User: The target is an LTXXQ motif family protein from Flavobacterium: MKKFIALFFMIVSFSVAANAQDRQKEIAKKVQNDITALTAYIPLSDTQKVAIEKGLVMKHQNLSPELSEARKKELVKVVDHYLRAPLTQAQLQKLDANPKLVKQLVSE

The starting design is a 69-residue minibinder: SDEEREEARIQLLGILFDLAAKKFQIEGAMEELDPGDPEDARELRALRAEYRAIQRQEREVERALRAVQ

Modelled complex:
Amino acid sequence: MKKFIALFFMIVSFSVAANAQDRQKEIAKKVQNDITALTAYIPLSDTQKVAIEKGLVMKHQNLSPELSEARKKELVKVVDHYLRAPLTQAQLQKLDANPKLVKQLVSE
Amino acid sequence: SDEEREEARIQLLGILFDLAAKKFQIEGAMEELDPGDPEDARELRALRAEYRAIQRQEREVERALRAVQ
């Protein structure tokens, strides 16, 4: 009896962990692509990079085809705000000169 | 130093972002619930309490930001 319950929990736990790991890897790839595009355009300090990565993780965790337009607009607004907050005025001026990159970072 | 203040500011902004992300997720979860269903009503009360706790934490972080600036 206890062996079957323990085996069931182990199988269920392994399946959940494997699916979460695959999702986590996919999000990490998308975040890495975004960070690479951003840092190729604007150098960031390590502290700025960590803060911006959090926003990009949140974007990719929540962005989906099932998201309503209203929910997507709110997500974009939140990500845009916290992408910009760590940046200097000079970095923001340079970022705003590239609206295509901004669209990628906050909404795609 | 000025550099230490800037790093502290950016770390505090990161915390505010984590709180905003949690609020976004809670808002989405609440939208899925039916207040007319007794189990969902119970979950809504728990989510509202968590949301208010996050708002309190936001105010604390905002005070810390003013102190660093």

Where do they meet?

Advisor: The binder's first helix lies along a mostly helical site. Binder I10 and L13 sit near target A85 and P86, F17 lies among target K54, G55, M58, V78 and Y82, and F24, E27 and E31 reach target R71. All structures and binding effects here come from computation, not measurement.

User: Following F17Y and D18P, how does binding compare with the start?

Advisor: It is predicted to be comparable. Y17 keeps target K54 and Y82, trades G55, M58 and V78 for A51, and hydrogen-bonds to the Y82 backbone. P18 still touches K54 but loses the salt bridge. Gains and losses may cancel. The start remains the parent sequence, the best design so far, on which each trial builds.

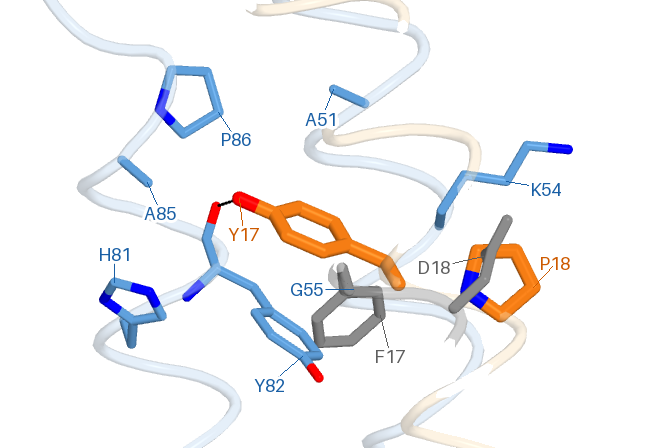
F17Y and D18P near target A51, K54 and Y82, with old side chains gray, new ones orange and target residues blue. Each close-up shows one of several predicted models, with close polar atoms joined by dashes; only those that persist from model to model count as bonds in the text.

User: Is the D18E version a better binder than the parent sequence?

Advisor: No, they are predicted to be on par. The longer acid keeps the salt bridge to target K54 but stops packing against it, while binder F17 exchanges target M58 for V79. Either acid seems to serve, and D18 stays.

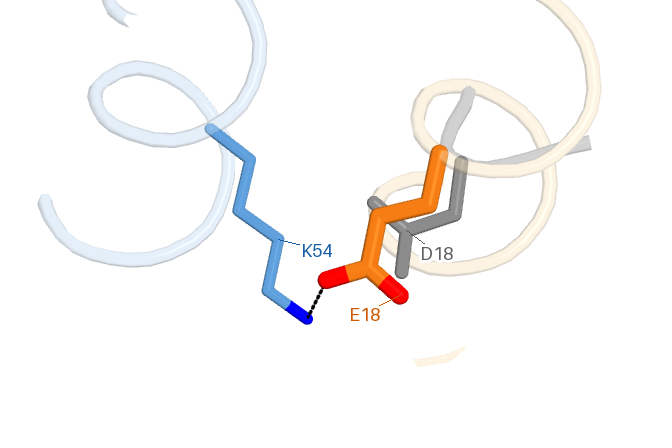
D18E beside target K54.

User: Quick check on E6L: gain, loss, or wash?

Advisor: A large predicted loss. E6 only grazes target P86, and L6 finds no lasting partner. Binder L16 and E31 even gain contacts, so the interface doesn't explain the drop.

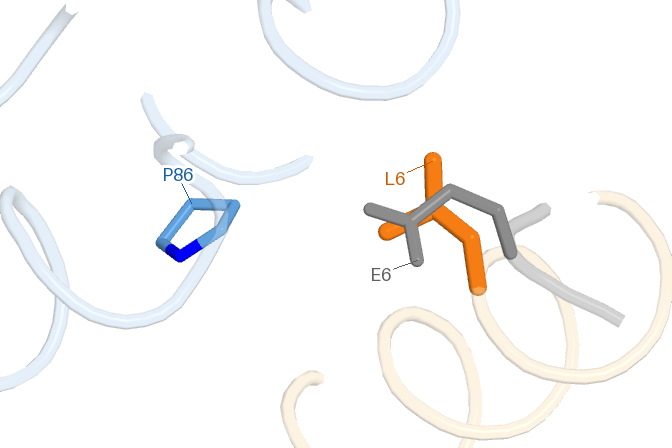
E6L beside target P86.

User: Would E27I be worth keeping?

Advisor: No, predicted binding declines sharply. E27 forms a salt bridge with target R71, and with isoleucine the binder cannot be placed reliably. Removing the charge that pairs with arginine is a plausible cause.

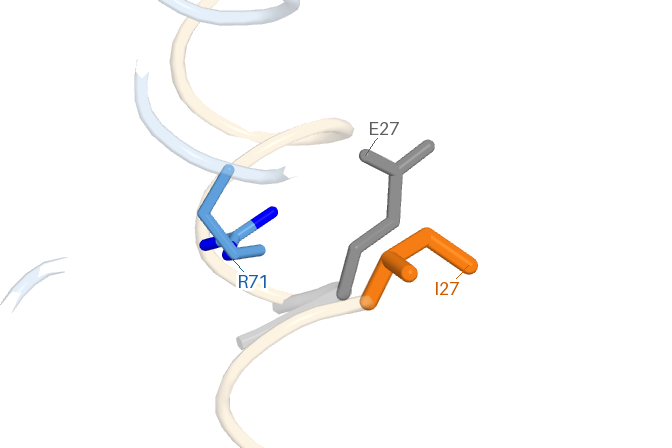
E27I overlaid on the parent pose, beside target R71.

User: Assess whether E7D with R9L damages binding.

Advisor: It does; modelled binding suffers badly. Binder position 7 brushes target T47 either way, while L9 loses the hydrogen bond from R9 to the target's A85 backbone. Leucine's side chain cannot donate one, which may be the cause, but this trial doesn't separate the mutations.

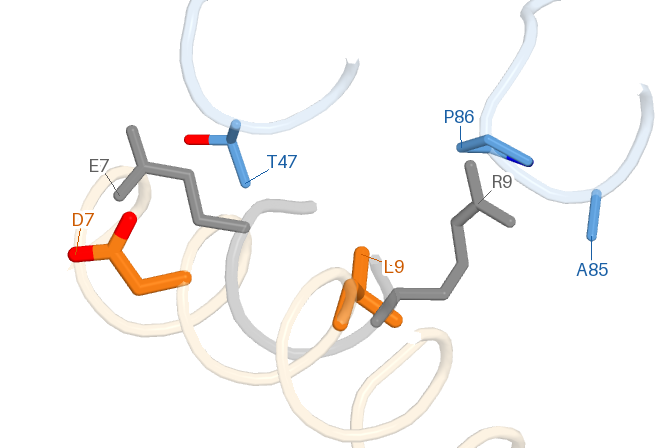
E7D and R9L with target T47, A85 and P86.

User: After Q25P, how does the binder compare with the parent sequence?

Advisor: It is predicted to bind better, so Q25P is carried forward. Q25 skims target Q61 and N62, and P25 skims N62 and R71. Binder F17 gains target A51 and P86 and loses M58. Proline can bend a helix and might reseat this one, though its own contacts explain little.

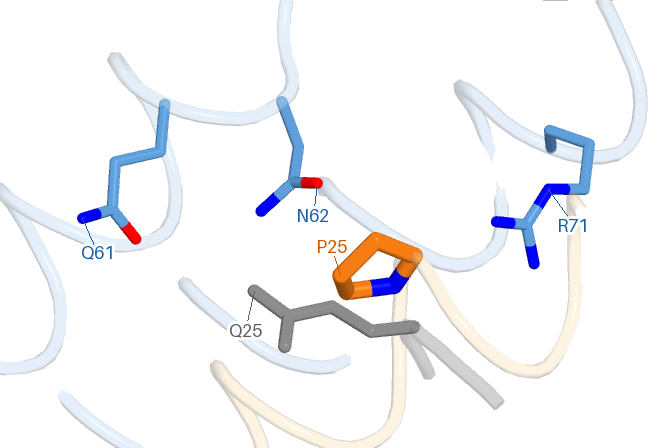
Q25P with target Q61, N62 and R71.

User: Does K22E with F24Y make a better binder?

Advisor: Yes, it is the better binder in the predictions, and both mutations are kept. Binder position 22 has no stable contact before or after. Y24 retains the ring's packing against target M58, N62, R71 and L75, adds E74, and gains a hydrogen bond to the R71 backbone. Meanwhile binder A20 loses target Y82, and binder E27 nears the like-charged target E74. The new hydroxyl is a tempting explanation, but neither mutation is tested alone.

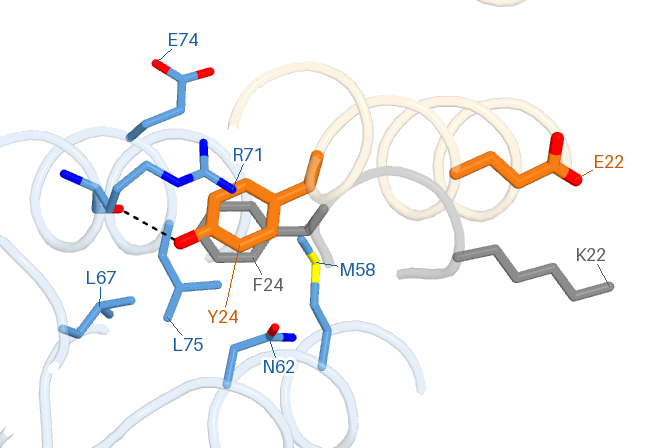
K22E and F24Y with target M58, N62, R71, E74 and L75.

User: And L13F: gain, loss, or wash?

Advisor: A heavy computed loss. Both side chains rest on target A85, but binder R9 loses its hydrogen bond to that residue's backbone, even as binder E7 gains one to target T47. The bulkier ring may disturb this end of the interface.

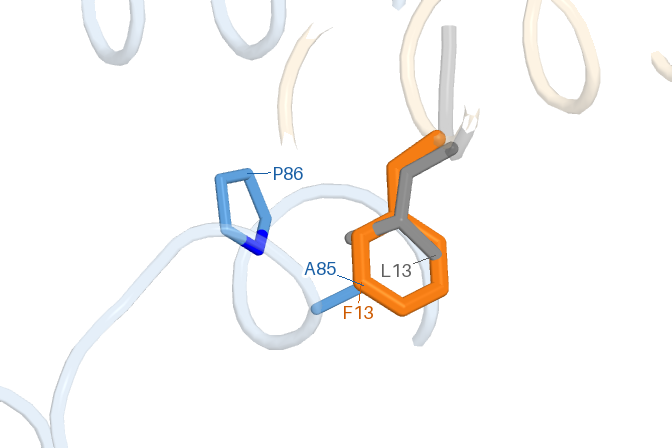
L13F with target A85 and P86.

User: If G28D were adopted, would it help binding?

Advisor: No, expected binding falls steeply. G28 lightly touches target R71, whereas D28 holds no contact and the binder sits differently. An acid near arginine looks attractive, but there may be no room for a side chain.

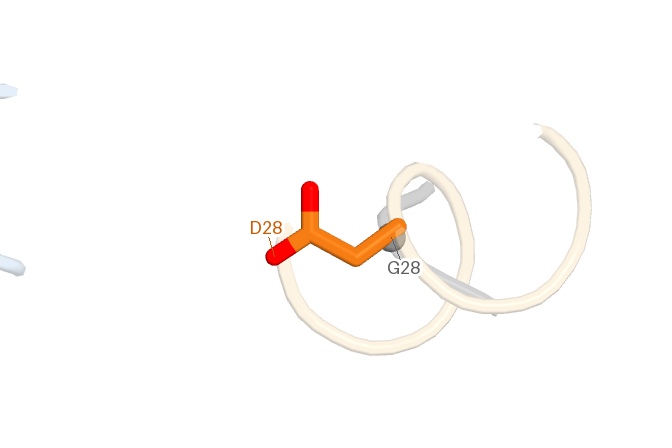
G28D, with the parent binder overlaid on the variant's pose.

User: Does G28I damage binding?

Advisor: It does, severely, according to the prediction. Glycine's faint contact with target R71 gives way to an uncertain placement of the binder. With acidic and hydrophobic replacements both faring poorly, glycine's small size or flexibility probably matters.

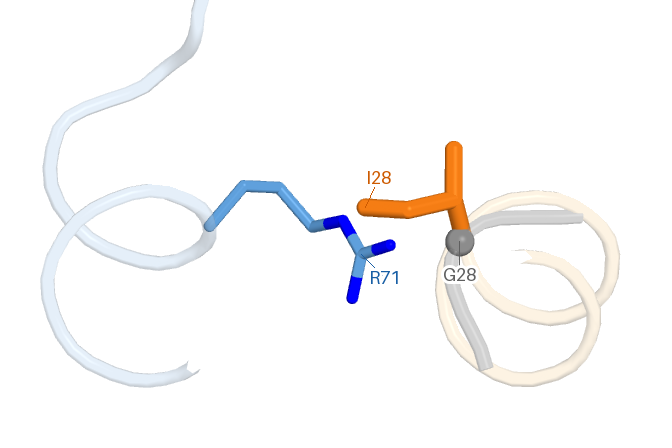
G28I overlaid on the parent pose, beside target R71.

User: Following A21Y, how does binding compare?

Advisor: It is predicted to be far worse. A21 just reaches target M58, and the tyrosine variant has no dependable bound arrangement. The ring may be too large for the gap.

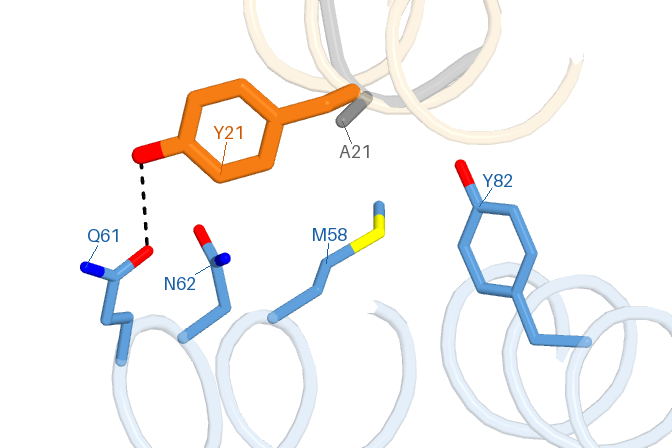
A21Y with target M58, Q61, N62 and Y82.

User: Is the F17V version better than the parent sequence?

Advisor: Yes, it is predicted to bind better, and V17 is carried forward. Valine keeps target K54 and Y82 while giving up G55 and M58. Binder L13 gains target P86, and binder Y24 loses target E74. A compact hydrophobic group may let the helix settle more comfortably, despite touching less.

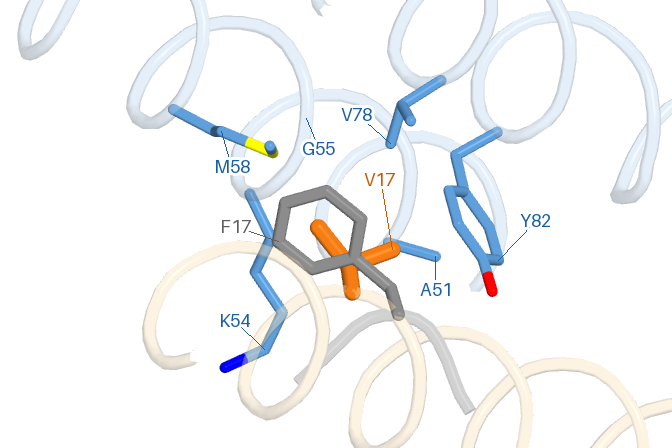
F17V with target K54, G55, M58 and Y82.

User: Quick check on A21R: gain, loss, or wash?

Advisor: A large modelled loss. Alanine nestles against target M58, while arginine leaves the binder's position unresolved. As with tyrosine, crowding is the likely reason.

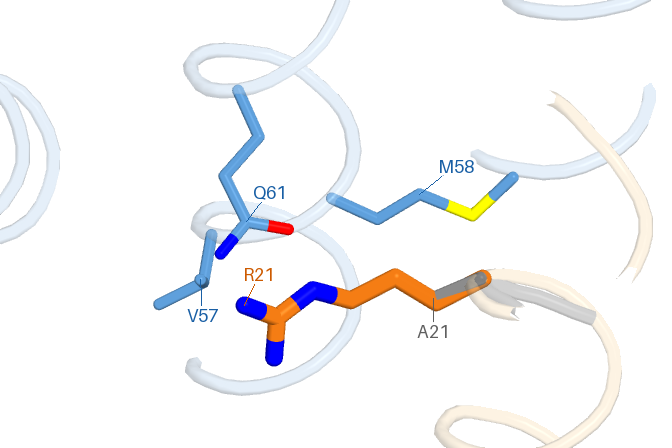
A21R overlaid on the parent pose, with target V57, M58 and Q61.

User: Would A20I be worth adopting?

Advisor: No, predicted binding drops greatly. A20 lightly meets target M58, V78 and Y82, whereas I20 lies against target V57 in a different binding arrangement. The added bulk may push the helix out of place.

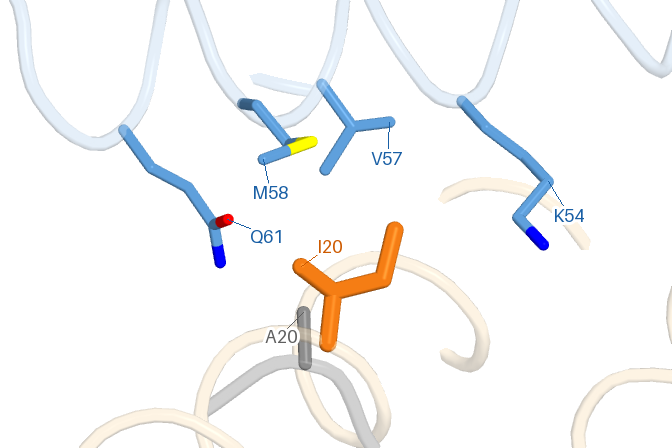
A20I near target K54, V57, M58 and Q61, with the parent binder overlaid on the variant's pose.

User: Assess whether L13P with E27M harms binding.

Advisor: It does; computed binding suffers greatly. In the parent sequence, L13 covers target A85 and P86, and E27 pairs with target R71. The variant has no trustworthy placement. Proline may distort the helix here, and methionine cannot form a salt bridge, so either or both could be responsible.

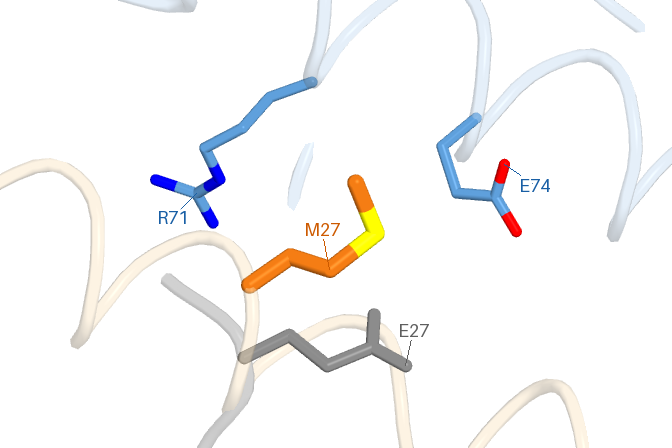
E27M with target R71 and E74.

User: With I10F and E31W, how does the binder compare?

Advisor: It is expected to bind far worse. I10 fits against target T47, Q48 and P86, and E31 only grazes target R71. With both aromatics, it is unclear where the binder sits. Bulk may be the problem, but neither mutation can be singled out.

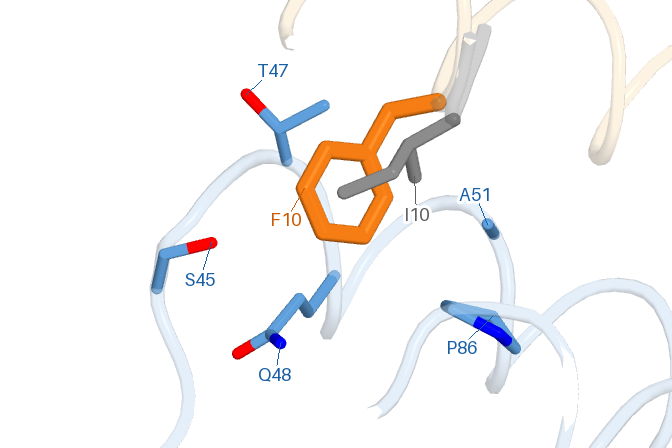
I10F overlaid on the parent pose, with target T47, Q48 and P86.

User: Which design is best overall?

Advisor: The one carrying F17V, K22E, F24Y and Q25P: SDEEREEARIQLLGILVDLAAEKYPIEGAMEELDPGDPEDARELRALRAEYRAIQRQEREVERALRAVQ

It is predicted to bind far better than the start, with a confidently modelled interface.

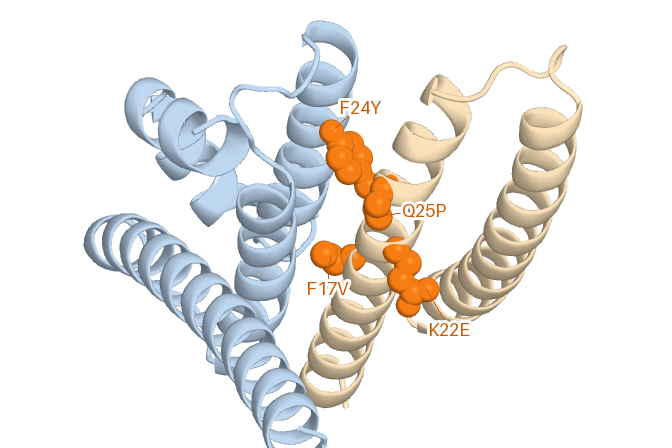
The final complex, with the target pale blue, the binder pale orange and the mutated side chains as orange spheres.

User: What does this target want from a binder?

Advisor: The predictions favor a helix with a modestly sized hydrophobic face: I10 against target T47, Q48 and P86, L13 against A85 and P86, and L16 and V17 against Y82. Farther along, binder Y24 lays a ring across target M58, N62, R71 and L75, though its benefit is seen only together with K22E. Proline is favored at binder position 25.

Polar anchors complete the face. Binder R9 donates a hydrogen bond to the target's A85 backbone, either acid at position 18 pairs with target K54, and binder E27 pairs with target R71.

The predictions also favor keeping binder A20, A21 and G28 small. They argue against phenylalanine at position 13 and against hydrophobic replacements for E6, E27 and possibly R9.